Binding an acyl carrier protein around a loop arginine

An arginine in a surface loop is the most distinctive feature of this site: in the starting model, both chains of the antibody reach it. The target is the acyl carrier protein from an unclassified Pseudoclavibacter, a member of the family that ferries acyl chains during fatty acid synthesis; the sequence may be one domain of it. The binder is an antibody Fv, made of VH and VL. Every structure and every binding outcome described here is a computer prediction, not a laboratory measurement, and whether any of these designs really binds is unknown.

Target sequence: MTQATRSAIQASLIELVQDEFLDGDEELTHETPLLEWGVLKSIELTRLVNFIETEYRVRVPAEAVIAENMRDINAISSLVENLLAVPASK

Starting design: VH: QVQLQQSGAELARPGASVKLSCKASGYTFDKGWMNWVKQRTGQGLEWIGEINARHDLWYYNEKFKGKATLTADKSSSTAYMQLSSLTSEDSAVYFCTRPRARRGSVGHGLVYWGQGTLVTVSA VL: QAVVTQESALTTSPGETVTLTCRSSTGAVGDDYIANWVQEKPDHLFTGLIGGTSKRVPGVPARFSGSLIGDKAALTITGAQTEDEAIYFCALRHSNTLVFGGGTKLTVL

Here is the predicted structure of the unmutated complex.
Amino acid sequence: MTQATRSAIQASLIELVQDEFLDGDEELTHETPLLEWGVLKSIELTRLVNFIETEYRVRVPAEAVIAENMRDINAISSLVENLLAVPASK
Amino acid sequence: QVQLQQSGAELARPGASVKLSCKASGYTFDKGWMNWVKQRTGQGLEWIGEINARHDLWYYNEKFKGKATLTADKSSSTAYMQLSSLTSEDSAVYFCTRPRARRGSVGHGLVYWGQGTLVTVSA
Amino acid sequence: QAVVTQESALTTSPGETVTLTCRSSTGAVGDDYIANWVQEKPDHLFTGLIGGTSKRVPGVPARFSGSLIGDKAALTITGAQTEDEAIYFCALRHSNTLVFGGGTKLTVL
Repeated sequence: MTQATRSAIQASLIELVQDEFLDGDEELTHETPLLEWGVLKSIELTRLVNFIETEYRVRVPAEAVIAENMRDINAISSLVENLLAVPASK
Repeated sequence: QVQLQQSGAELARPGASVKLSCKASGYTFDKGWMNWVKQRTGQGLEWIGEINARHDLWYYNEKFKGKATLTADKSSSTAYMQLSSLTSEDSAVYFCTRPRARRGSVGHGLVYWGQGTLVTVSA
Repeated sequence: QAVVTQESALTTSPGETVTLTCRSSTGAVGDDYIANWVQEKPDHLFTGLIGGTSKRVPGVPARFSGSLIGDKAALTITGAQTEDEAIYFCALRHSNTLVFGGGTKLTVL
């Protein structure tokens, strides 16, 4: 069941972006265009990936760090859900 | 300041179950992963598993699947570990441990440790 | 399942630099694993020293540092102190799995 987890994922990502990247900007939504507005540059993307891997115990492949996945909280949340649905195998 | 207070020693018979608790104070309980660790007398450490109460996520060491069950009660800030079908191999000291909680995120490492709970399974 | 290997025992002297290592049977630390270091003193007194392979826990003395040496994690104590006599465990994380090494007993004479 992923819908309650979806809400927790979005809330945690919003908290991260607000507190770490925007110094508490109160106007962030799950649709705010983070890439387009320059909120997520190379340093922020590295920190975001590290947060996702630590918070959810997943590996974010380098090929997943693309605009389609990173443009806003909705896209990032979908990436996290997809990574959680994949069995840990190699 | 963060404190992890574990429940008292357990004496059990083979085949029984015990439920250990780890009560947290001094931080946001559901933020980050609570880990459980086993130490047999004179032996090293074994990782049992971890629980993230915020995201309802659990991961187990394969060796402990079916032996250990991790739960959490956010309202009491308490993590639990149940050990089932006890054998003499389960006699050990069990620890809860977790990383630091930070604004916006959680740090790495096994920073805070409970005092340990001794479980003795009499043959 | 991965086997995590540490030296069983090391001896050093006050003021000397000593390095403890930690390796996985199934991959390289840094690429496949993230290392954590924990100190155990008598009566089950555990202290986290290093997380994220190289990040010192706040409050841990600066003489402790974590690094990579080839495919191994390393804990270096620069200028060992007598109170550093302890057992040192590494724990290697690969995604959702954490594996402890056997621990290194460090003697400081």

Numbering runs sequentially along each chain as shown, not by an antibody scheme. The arginine is target Arg57. In the starting model, VH Glu50 forms a salt bridge with it, VH Trp33 and Tyr59 lie against it, and VL Asn96 covers it from the light chain. VL Arg93 also rests there despite its like charge. Nearby, VH His55 contacts target Ala8, Ser12, Glu55 and Tyr56, while VH Lys31 and Arg54 form salt bridges with target Glu15.

The first variant combines VH W33D + E50D + V106H with VL R93W. Trp33, in CDR-H1, lies on target Glu55, Tyr56 and Arg57 and hydrogen-bonds to the backbone of Thr54 and Glu55. Glu50, in CDR-H2, pairs with Arg57; Val106, in CDR-H3, only grazes Thr54 and Glu55; Arg93, in CDR-L3, rests on Arg57. The mutant should, by prediction, bind the target far less avidly than the running best, which stays as it was. The model cannot place this variant reliably, so its new contacts are unknown. Losing the large aromatic Trp33 probably hurts, but the four substitutions are not separated.

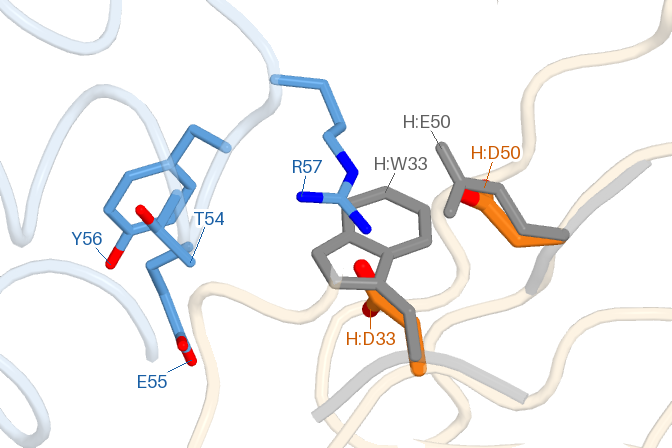
With old side chains in gray, new ones in orange and target residues in blue, VH W33D and E50D are shown near Thr54, Glu55, Tyr56 and Arg57, the variant laid onto the earlier design's pose. Only one of the repeated predictions is pictured each time, with dashes for its possible hydrogen bonds; a bond that most other predictions lack is treated as absent in the text.

The next variant carries VH N52H with VL D32G + H94Y + N96R. VH Asn52 (CDR-H2) hydrogen-bonds to the backbone of target Glu55. VL Asp32 (CDR-L1) offers a backbone hydrogen bond to Arg59, His94 (CDR-L3) only brushes Arg59, and Asn96 (CDR-L3) lies on Arg57. For this variant, predicted affinity for the target relative to the running best rises, and all four substitutions are carried forward. His52 hydrogen-bonds with Glu55 and rests on it, Tyr94 reaches Lys90, and Arg96 covers Arg57 and Ala88 while hydrogen-bonding to the backbone of Arg57. Gly32 has no lasting contact. The larger side chains at VL 94 and 96 plausibly help by covering more of the target.

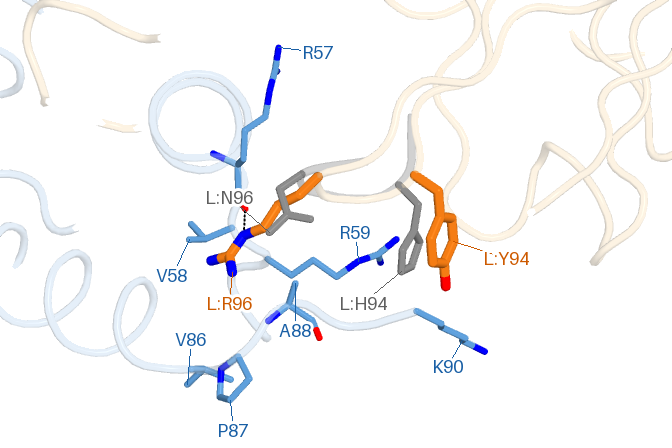
VL N96R and H94Y are shown beside target Arg57, Val58, Arg59, Val86, Pro87, Ala88 and Lys90.

VH W58S + Y59K and VL Y94T + R96D come next. In CDR-H2, Trp58 lies on target Thr2 and Tyr59 on Arg57; in CDR-L3, Tyr94 covers Lys90 and Arg96 holds Arg57 and Ala88. What these substitutions produce, where the target is concerned, is much weaker predicted binding, and the running best is kept. The binder shifts on the target. Ser58 and Thr94 lose their contacts, Lys59 still lies on Arg57, and Asp96 touches only the fringe of Ala88 and Ser89. The shorter side chains likely give up coverage, and the negative charge of Asp96 gains no pairing with Arg57 in return.

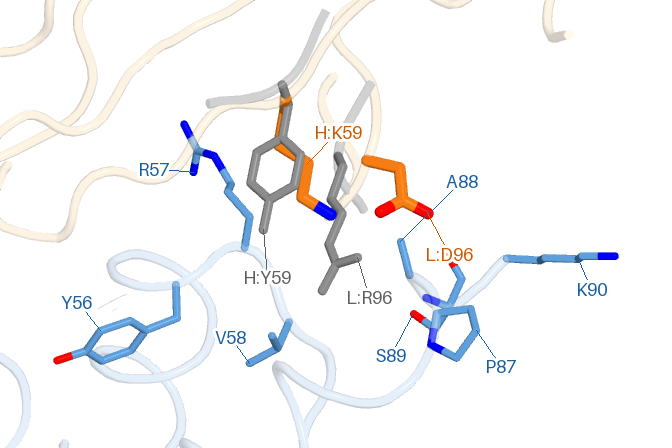
VL R96D and VH Y59K are shown with target Tyr56, Arg57, Val58, Pro87, Ala88, Ser89 and Lys90.

Another variant is all in VH: W33F + W58I + R100A + A101V. Trp33 still has its wide contacts with target Thr54 to Arg57, and Trp58 lies on Thr2. Arg100 and Ala101, both in CDR-H3, make no steady contact. This variant's modelled binding to the target outperforms the running best, and all four substitutions are carried forward. Phe33 keeps only Arg57, Ile58 has just a marginal contact with Thr2, and positions 100 and 101 remain free of the target. VL Ser95 regains a hydrogen bond to the backbone of Arg57. The direct contacts shrink overall, so they do not explain the gain.

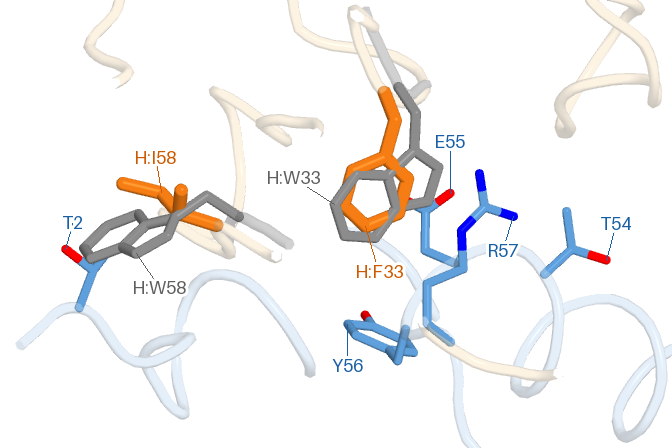
VH W33F and W58I are shown near target Thr2, Thr54, Glu55, Tyr56 and Arg57.

The following variant joins VH Y59L + G104Y to VL R93K + T97V. Tyr59 lies on target Arg57 and hydrogen-bonds to the backbone of Tyr56. Gly104, in CDR-H3, skirts Leu16, Asp19, Glu20 and Phe51. Arg93 rests on Arg57, and Thr97, in CDR-L3, sits at the edge of Lys90. The mutant should, in the prediction, bind the target far less avidly than the running best, which is unchanged. Its pose is too uncertain to read contacts from. Leucine cannot supply the hydrogen bond of Tyr59, a possible part of the loss, though any of the four may contribute.

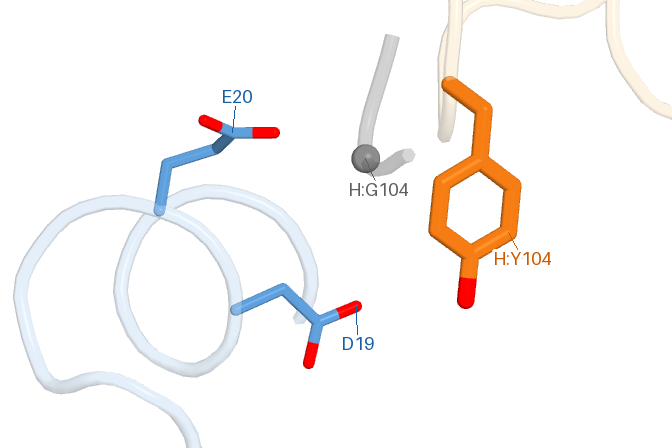
VH G104Y is shown near target Asp19 and Glu20, the variant laid onto the earlier design's pose.

VH T28D + R102E + S105L changes one residue in CDR-H1 and two in CDR-H3. Thr28 and Arg102 have no steady contact with the target, and Ser105 comes only marginally near Glu20. For this variant, computed affinity for the target relative to the running best rises, and the three substitutions are carried forward. None of the new residues holds a steady contact either, so the interface offers no explanation for the improvement.

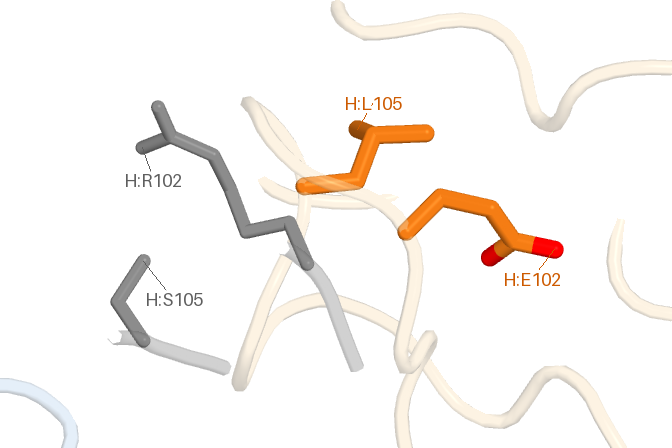
VH S105L and R102E are shown with the old binder laid onto the new pose, and no target residue is close enough to be drawn.

Next is VH H55Y + H108N. His55, in CDR-H2, lies on target Ala4, Ala8, Glu55 and Tyr56 and hydrogen-bonds with Ser12, Glu55 and Tyr56, while its backbone bonds to that of Ala4. His108, in CDR-H3, sits at the margin of Thr54. What this pair produces, where the target is concerned, is tighter predicted binding, and both substitutions are carried forward. Tyr55 keeps the three side-chain hydrogen-bond partners, adds Ile9 and Ser12 to its packing, and makes a backbone hydrogen bond to Thr5 in place of the Ala4 link. Asn108 stays marginal. VH His52 loses its firm hold on Glu55, while VL Tyr33 now covers Lys90. A larger aromatic ring that still offers a polar group probably suits this mixed patch.

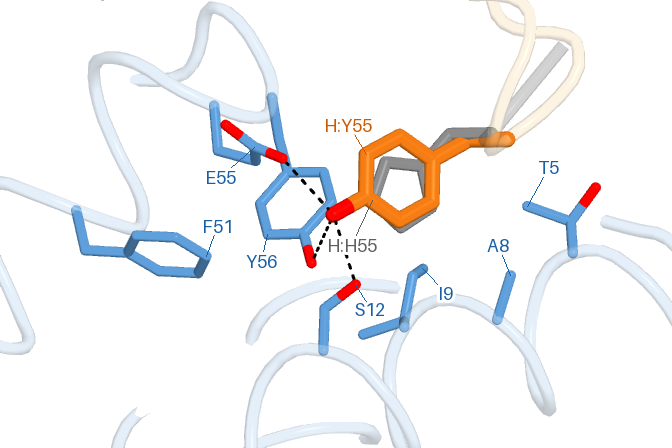
VH H55Y is shown among target Thr5, Ala8, Ile9, Ser12, Phe51, Glu55 and Tyr56.

VH F33M + Y55M + N108T follows. Phe33 rests on target Arg57, Tyr55 has the contacts just described, and Asn108 is marginal to Thr54. The variant's predicted binding to the target underperforms the running best by a wide margin, so nothing is carried forward. Met33 still reaches Arg57, but Met55 keeps only Ala8, Ile9 and Tyr56 and loses its hydrogen bonds; Thr108 has no steady contact. Methionine likely fills the greasy part of the patch without satisfying its polar part.

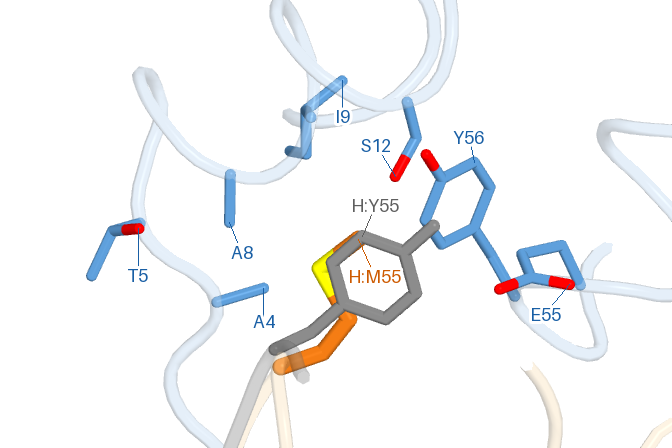
VH Y55M is shown near target Ala4, Thr5, Ala8, Ile9, Ser12, Glu55 and Tyr56.

VH Y55H + A100R with VL R96T is the next variant. Tyr55 holds the patch from Thr5 to Ser12 along with Glu55 and Tyr56, and Ala100 is free of the target. Arg96 now hydrogen-bonds to the backbone of Arg57, Leu83, Leu84 and Val86 and lies on Arg57, Leu84 and Ala88. The mutant should, by prediction, bind the target less avidly than the running best, which stays. His55 recovers its Ala4 contacts and keeps its side-chain hydrogen bonds, Arg100 finds no partner, and Thr96 only skims Arg57. VH Lys31 regains its salt bridge with Glu15, yet the result is weaker. The small Thr96 probably cannot replace the reach of arginine.

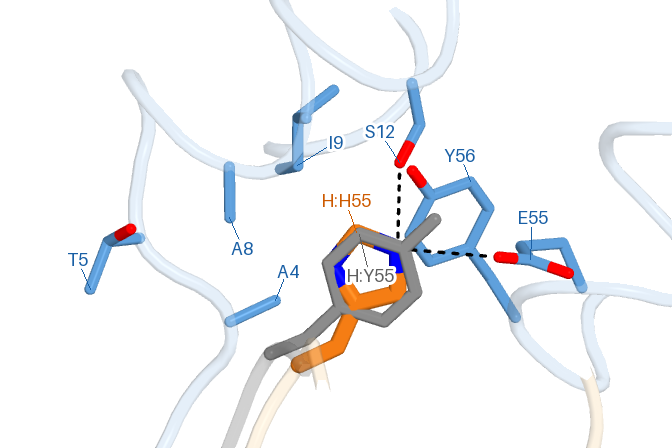
VH Y55H is shown near target Ala4, Thr5, Ala8, Ile9, Ser12, Glu55 and Tyr56.

VH F33W + Y55H + A100E is then combined with VL Y94R. Phe33 rests on target Arg57, Tyr55 holds its mixed patch, and Ala100 touches nothing. VL Tyr94 hydrogen-bonds with Arg59 and lies on Arg59, Ser89 and Lys90. For this variant, modelled affinity for the target relative to the running best falls, and no substitution is kept. Trp33 regains its broad contacts with Thr54 to Arg57, and His55 keeps most of its own, but Glu100 makes none and Arg94 loses the target. Like charge near Arg59 and Lys90 may well keep Arg94 away.

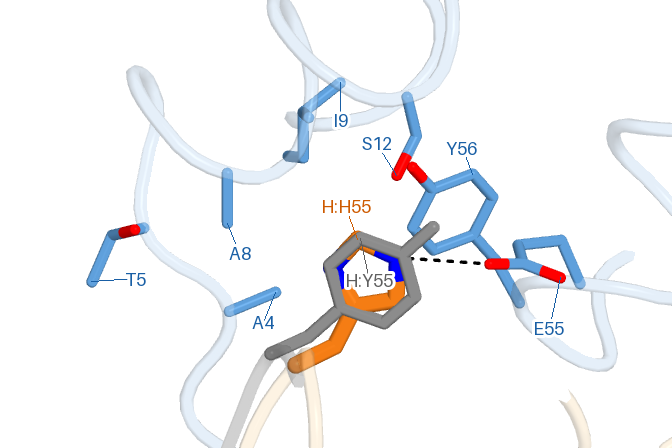
VH Y55H is shown in this variant with target Ala4, Thr5, Ala8, Ile9, Ser12, Glu55 and Tyr56.

The pair VH R54H + VL R96E changes two arginines. Arg54, in CDR-H2, hydrogen-bonds with target Ser12; Arg96 has its backbone hydrogen bonds and its cover over Arg57, Leu84 and Ala88. What the pair produces, where the target is concerned, is weaker predicted binding, and the running best stands. His54 lies on Ala8 instead, and Glu96 has only slight contact with Arg57 and Ala88. VL Ser95 also loses its bond to Arg57, while VH Lys31 pairs with Glu15. An opposite charge near Arg57 evidently does not guarantee a salt bridge in the model, and lost coverage is the likelier issue.

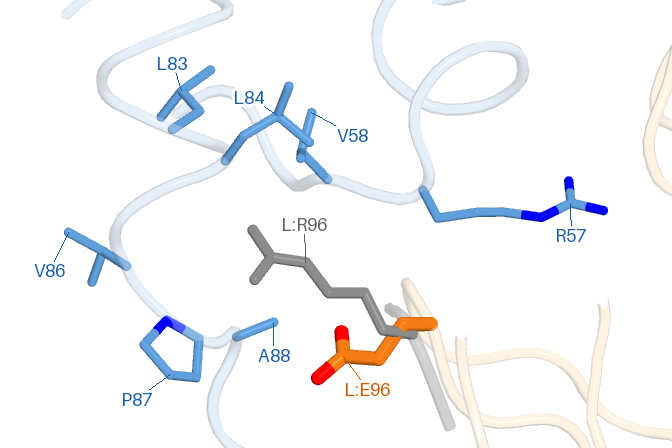
VL R96E is shown with target Arg57, Val58, Leu83, Leu84, Val86, Pro87 and Ala88.

VH F33W + H52R + Y55H + V106T stays within the heavy chain. Phe33 rests on target Arg57, His52 is at the fringe of Glu55, Tyr55 holds its patch, and Val106 is marginal to Thr54. The variant's computed binding to the target underperforms the running best by a large margin, and nothing is carried forward. Arg52 gains a salt bridge with Glu55 and Trp33 gains contacts, but His55 loses Ile9 and its bond to Ser12; Thr106 remains marginal. The weaker hold at position 55 may outweigh the added charge pair.

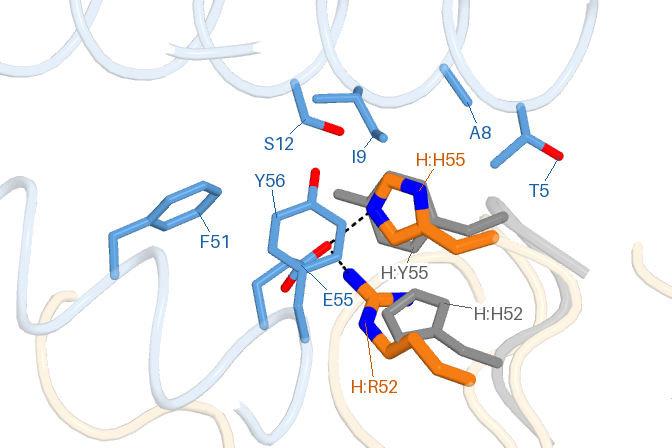
VH Y55H and H52R are shown near target Thr5, Ala8, Ile9, Ser12, Phe51, Glu55 and Tyr56.

VH Y55H returns, now with VL R96L. Tyr55 and Arg96 have the same contacts as before in the running best. The mutant should, in the prediction, bind the target far less avidly than the running best, which is retained. The pose moves. His55 again links to Ala4 and keeps its polar partners, while Leu96 covers Arg57 and Ala88 but has no hydrogen bonds. VL Tyr33 and the backbone of Asp31 both lose Lys90. A nonpolar side chain at VL 96 probably retains some coverage at the cost of the polar contacts.

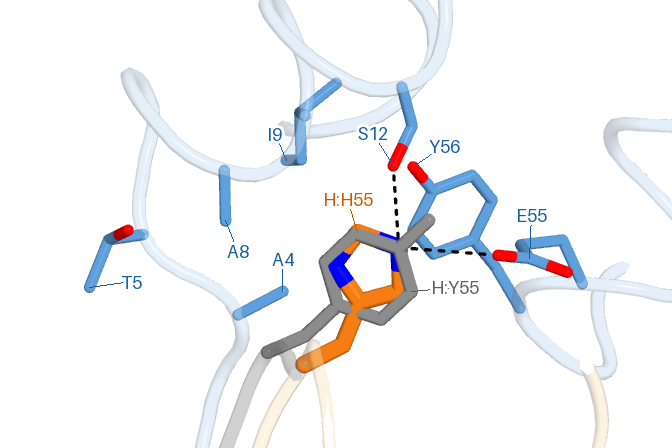
VH Y55H, here paired with a light-chain change, is shown near target Ala4, Thr5, Ala8, Ile9, Ser12, Glu55 and Tyr56.

Another variant holds VH L57V + Y59F and VL D31F + R93Y. Leu57, in CDR-H2, lies on target Tyr56 and Leu84. Tyr59 covers Arg57 and bonds to the backbone of Tyr56. Asp31, in CDR-L1, gives a backbone hydrogen bond to Lys90, and Arg93 rests on Arg57. For this variant, predicted affinity for the target relative to the running best falls sharply, and the running best is kept. No dependable pose emerges. Phenylalanine lacks the hydroxyl of Tyr59, which may matter, but the loss cannot be assigned to one substitution.

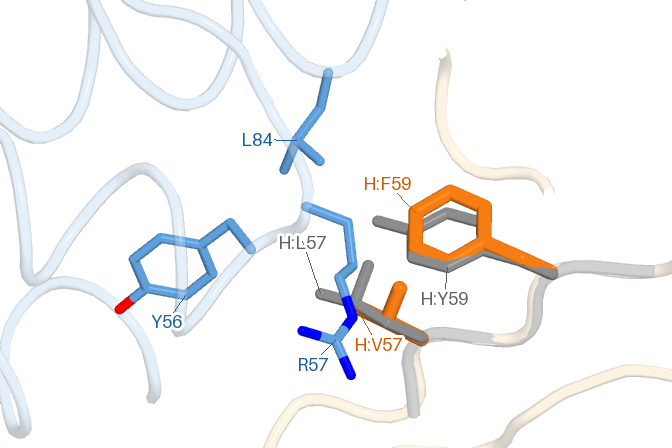
VH Y59F and L57V are shown near target Tyr56, Arg57 and Leu84, the variant laid onto the earlier design's pose.

VH E50D + G107Y is tried with VL G32Y + R96I. Glu50 pairs with target Arg57, and Gly107, in CDR-H3, gives Arg57 a backbone hydrogen bond. Gly32 is marginal to Arg59, and Arg96 has its full set of contacts. What the four produce, where the target is concerned, is much weaker predicted binding, and none is carried forward. Asp50 keeps the salt bridge, but Tyr107 and Tyr32 have no steady contact and Ile96 only grazes Arg57 and Ala88. The lost polar contacts at VL 96 are a likely contributor.

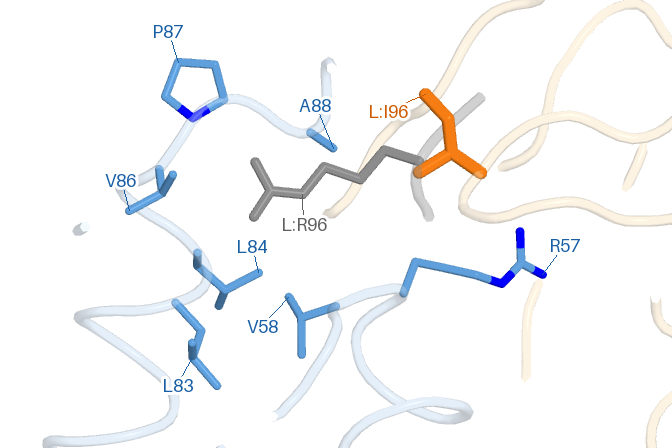
VL R96I is shown with target Arg57, Val58, Leu83, Leu84, Val86, Pro87 and Ala88.

VH F33Y + R54W meets VL D31E + S95N. Phe33 rests on target Arg57, Arg54 bonds with Ser12, the backbone of Asp31 bonds to Lys90, and Ser95, in CDR-L3, bonds to the backbone of Arg57. The variant's modelled binding to the target underperforms the running best by a wide margin, and the running best stays. The binder moves, and all four new residues lose steady contact; VH Leu57 also leaves Tyr56 and Leu84. Bulkier side chains at VH 54 and VL 95 may not fit the old arrangement, but the contacts cannot say which substitution moves it.

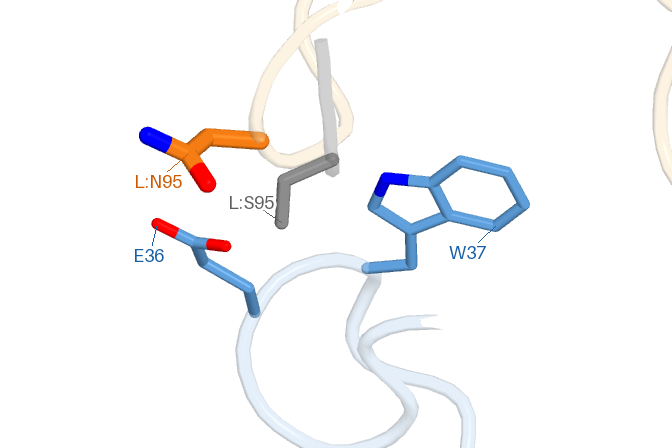
VL S95N is shown near target Glu36 and Trp37, with the old binder laid onto the new pose.

The overall best is therefore the variant that brought in VH H55Y + H108N on top of the earlier accepted substitutions. Its binding is predicted to be far stronger than that of the starting design.

Final design: VH: QVQLQQSGAELARPGASVKLSCKASGYDFDKGFMNWVKQRTGQGLEWIGEIHARYDLIYYNEKFKGKATLTADKSSSTAYMQLSSLTSEDSAVYFCTRPAVERGLVGNGLVYWGQGTLVTVSA VL: QAVVTQESALTTSPGETVTLTCRSSTGAVGDGYIANWVQEKPDHLFTGLIGGTSKRVPGVPARFSGSLIGDKAALTITGAQTEDEAIYFCALRYSRTLVFGGGTKLTVL

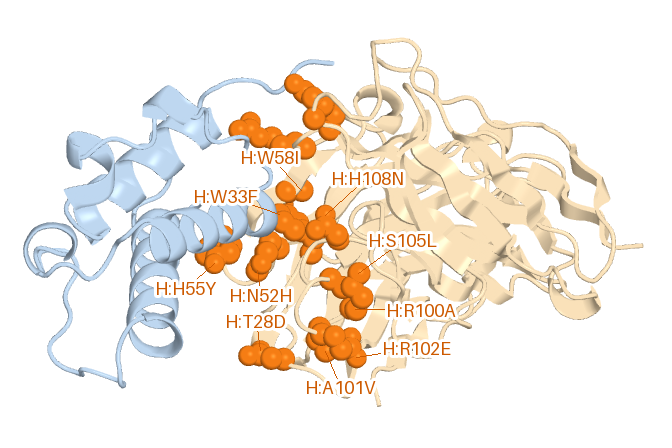
The whole final complex is shown with the target in pale blue, the binder in pale orange and the side chains that differ from the start as orange spheres.

What the predictions favor is a binder that surrounds target Arg57 from both chains. VH 55 wants a side chain both aromatic and polar: tyrosine does best, while every variant with histidine or methionine in its place falls behind, though always with other changes present. VL 96 wants a long, polar arginine that can cover Arg57, Leu84 and Ala88 and bond to the backbone; acidic, small polar and nonpolar replacements all appear in weaker variants, again in company. VL 94 favors tyrosine over threonine or arginine beside Arg59 and Lys90. VH 59 favors tyrosine, and VH 50 an acid, with glutamate the safer choice; aspartate keeps the salt bridge but appears only in weaker variants. At VH 33, phenylalanine is in the best design, although tryptophan makes more contacts, so its advantage is not isolated. Leu57 and Arg54 in VH, and Ser95 in VL, are best left alone until tested singly.

The predictions advise against trading coverage for charge: an acid at VL 96 does not capture Arg57, and a new salt bridge from VH 52 to Glu55 does not rescue its variant. They also caution against counting contacts alone, since some gains come with fewer contacts or with changes away from the target.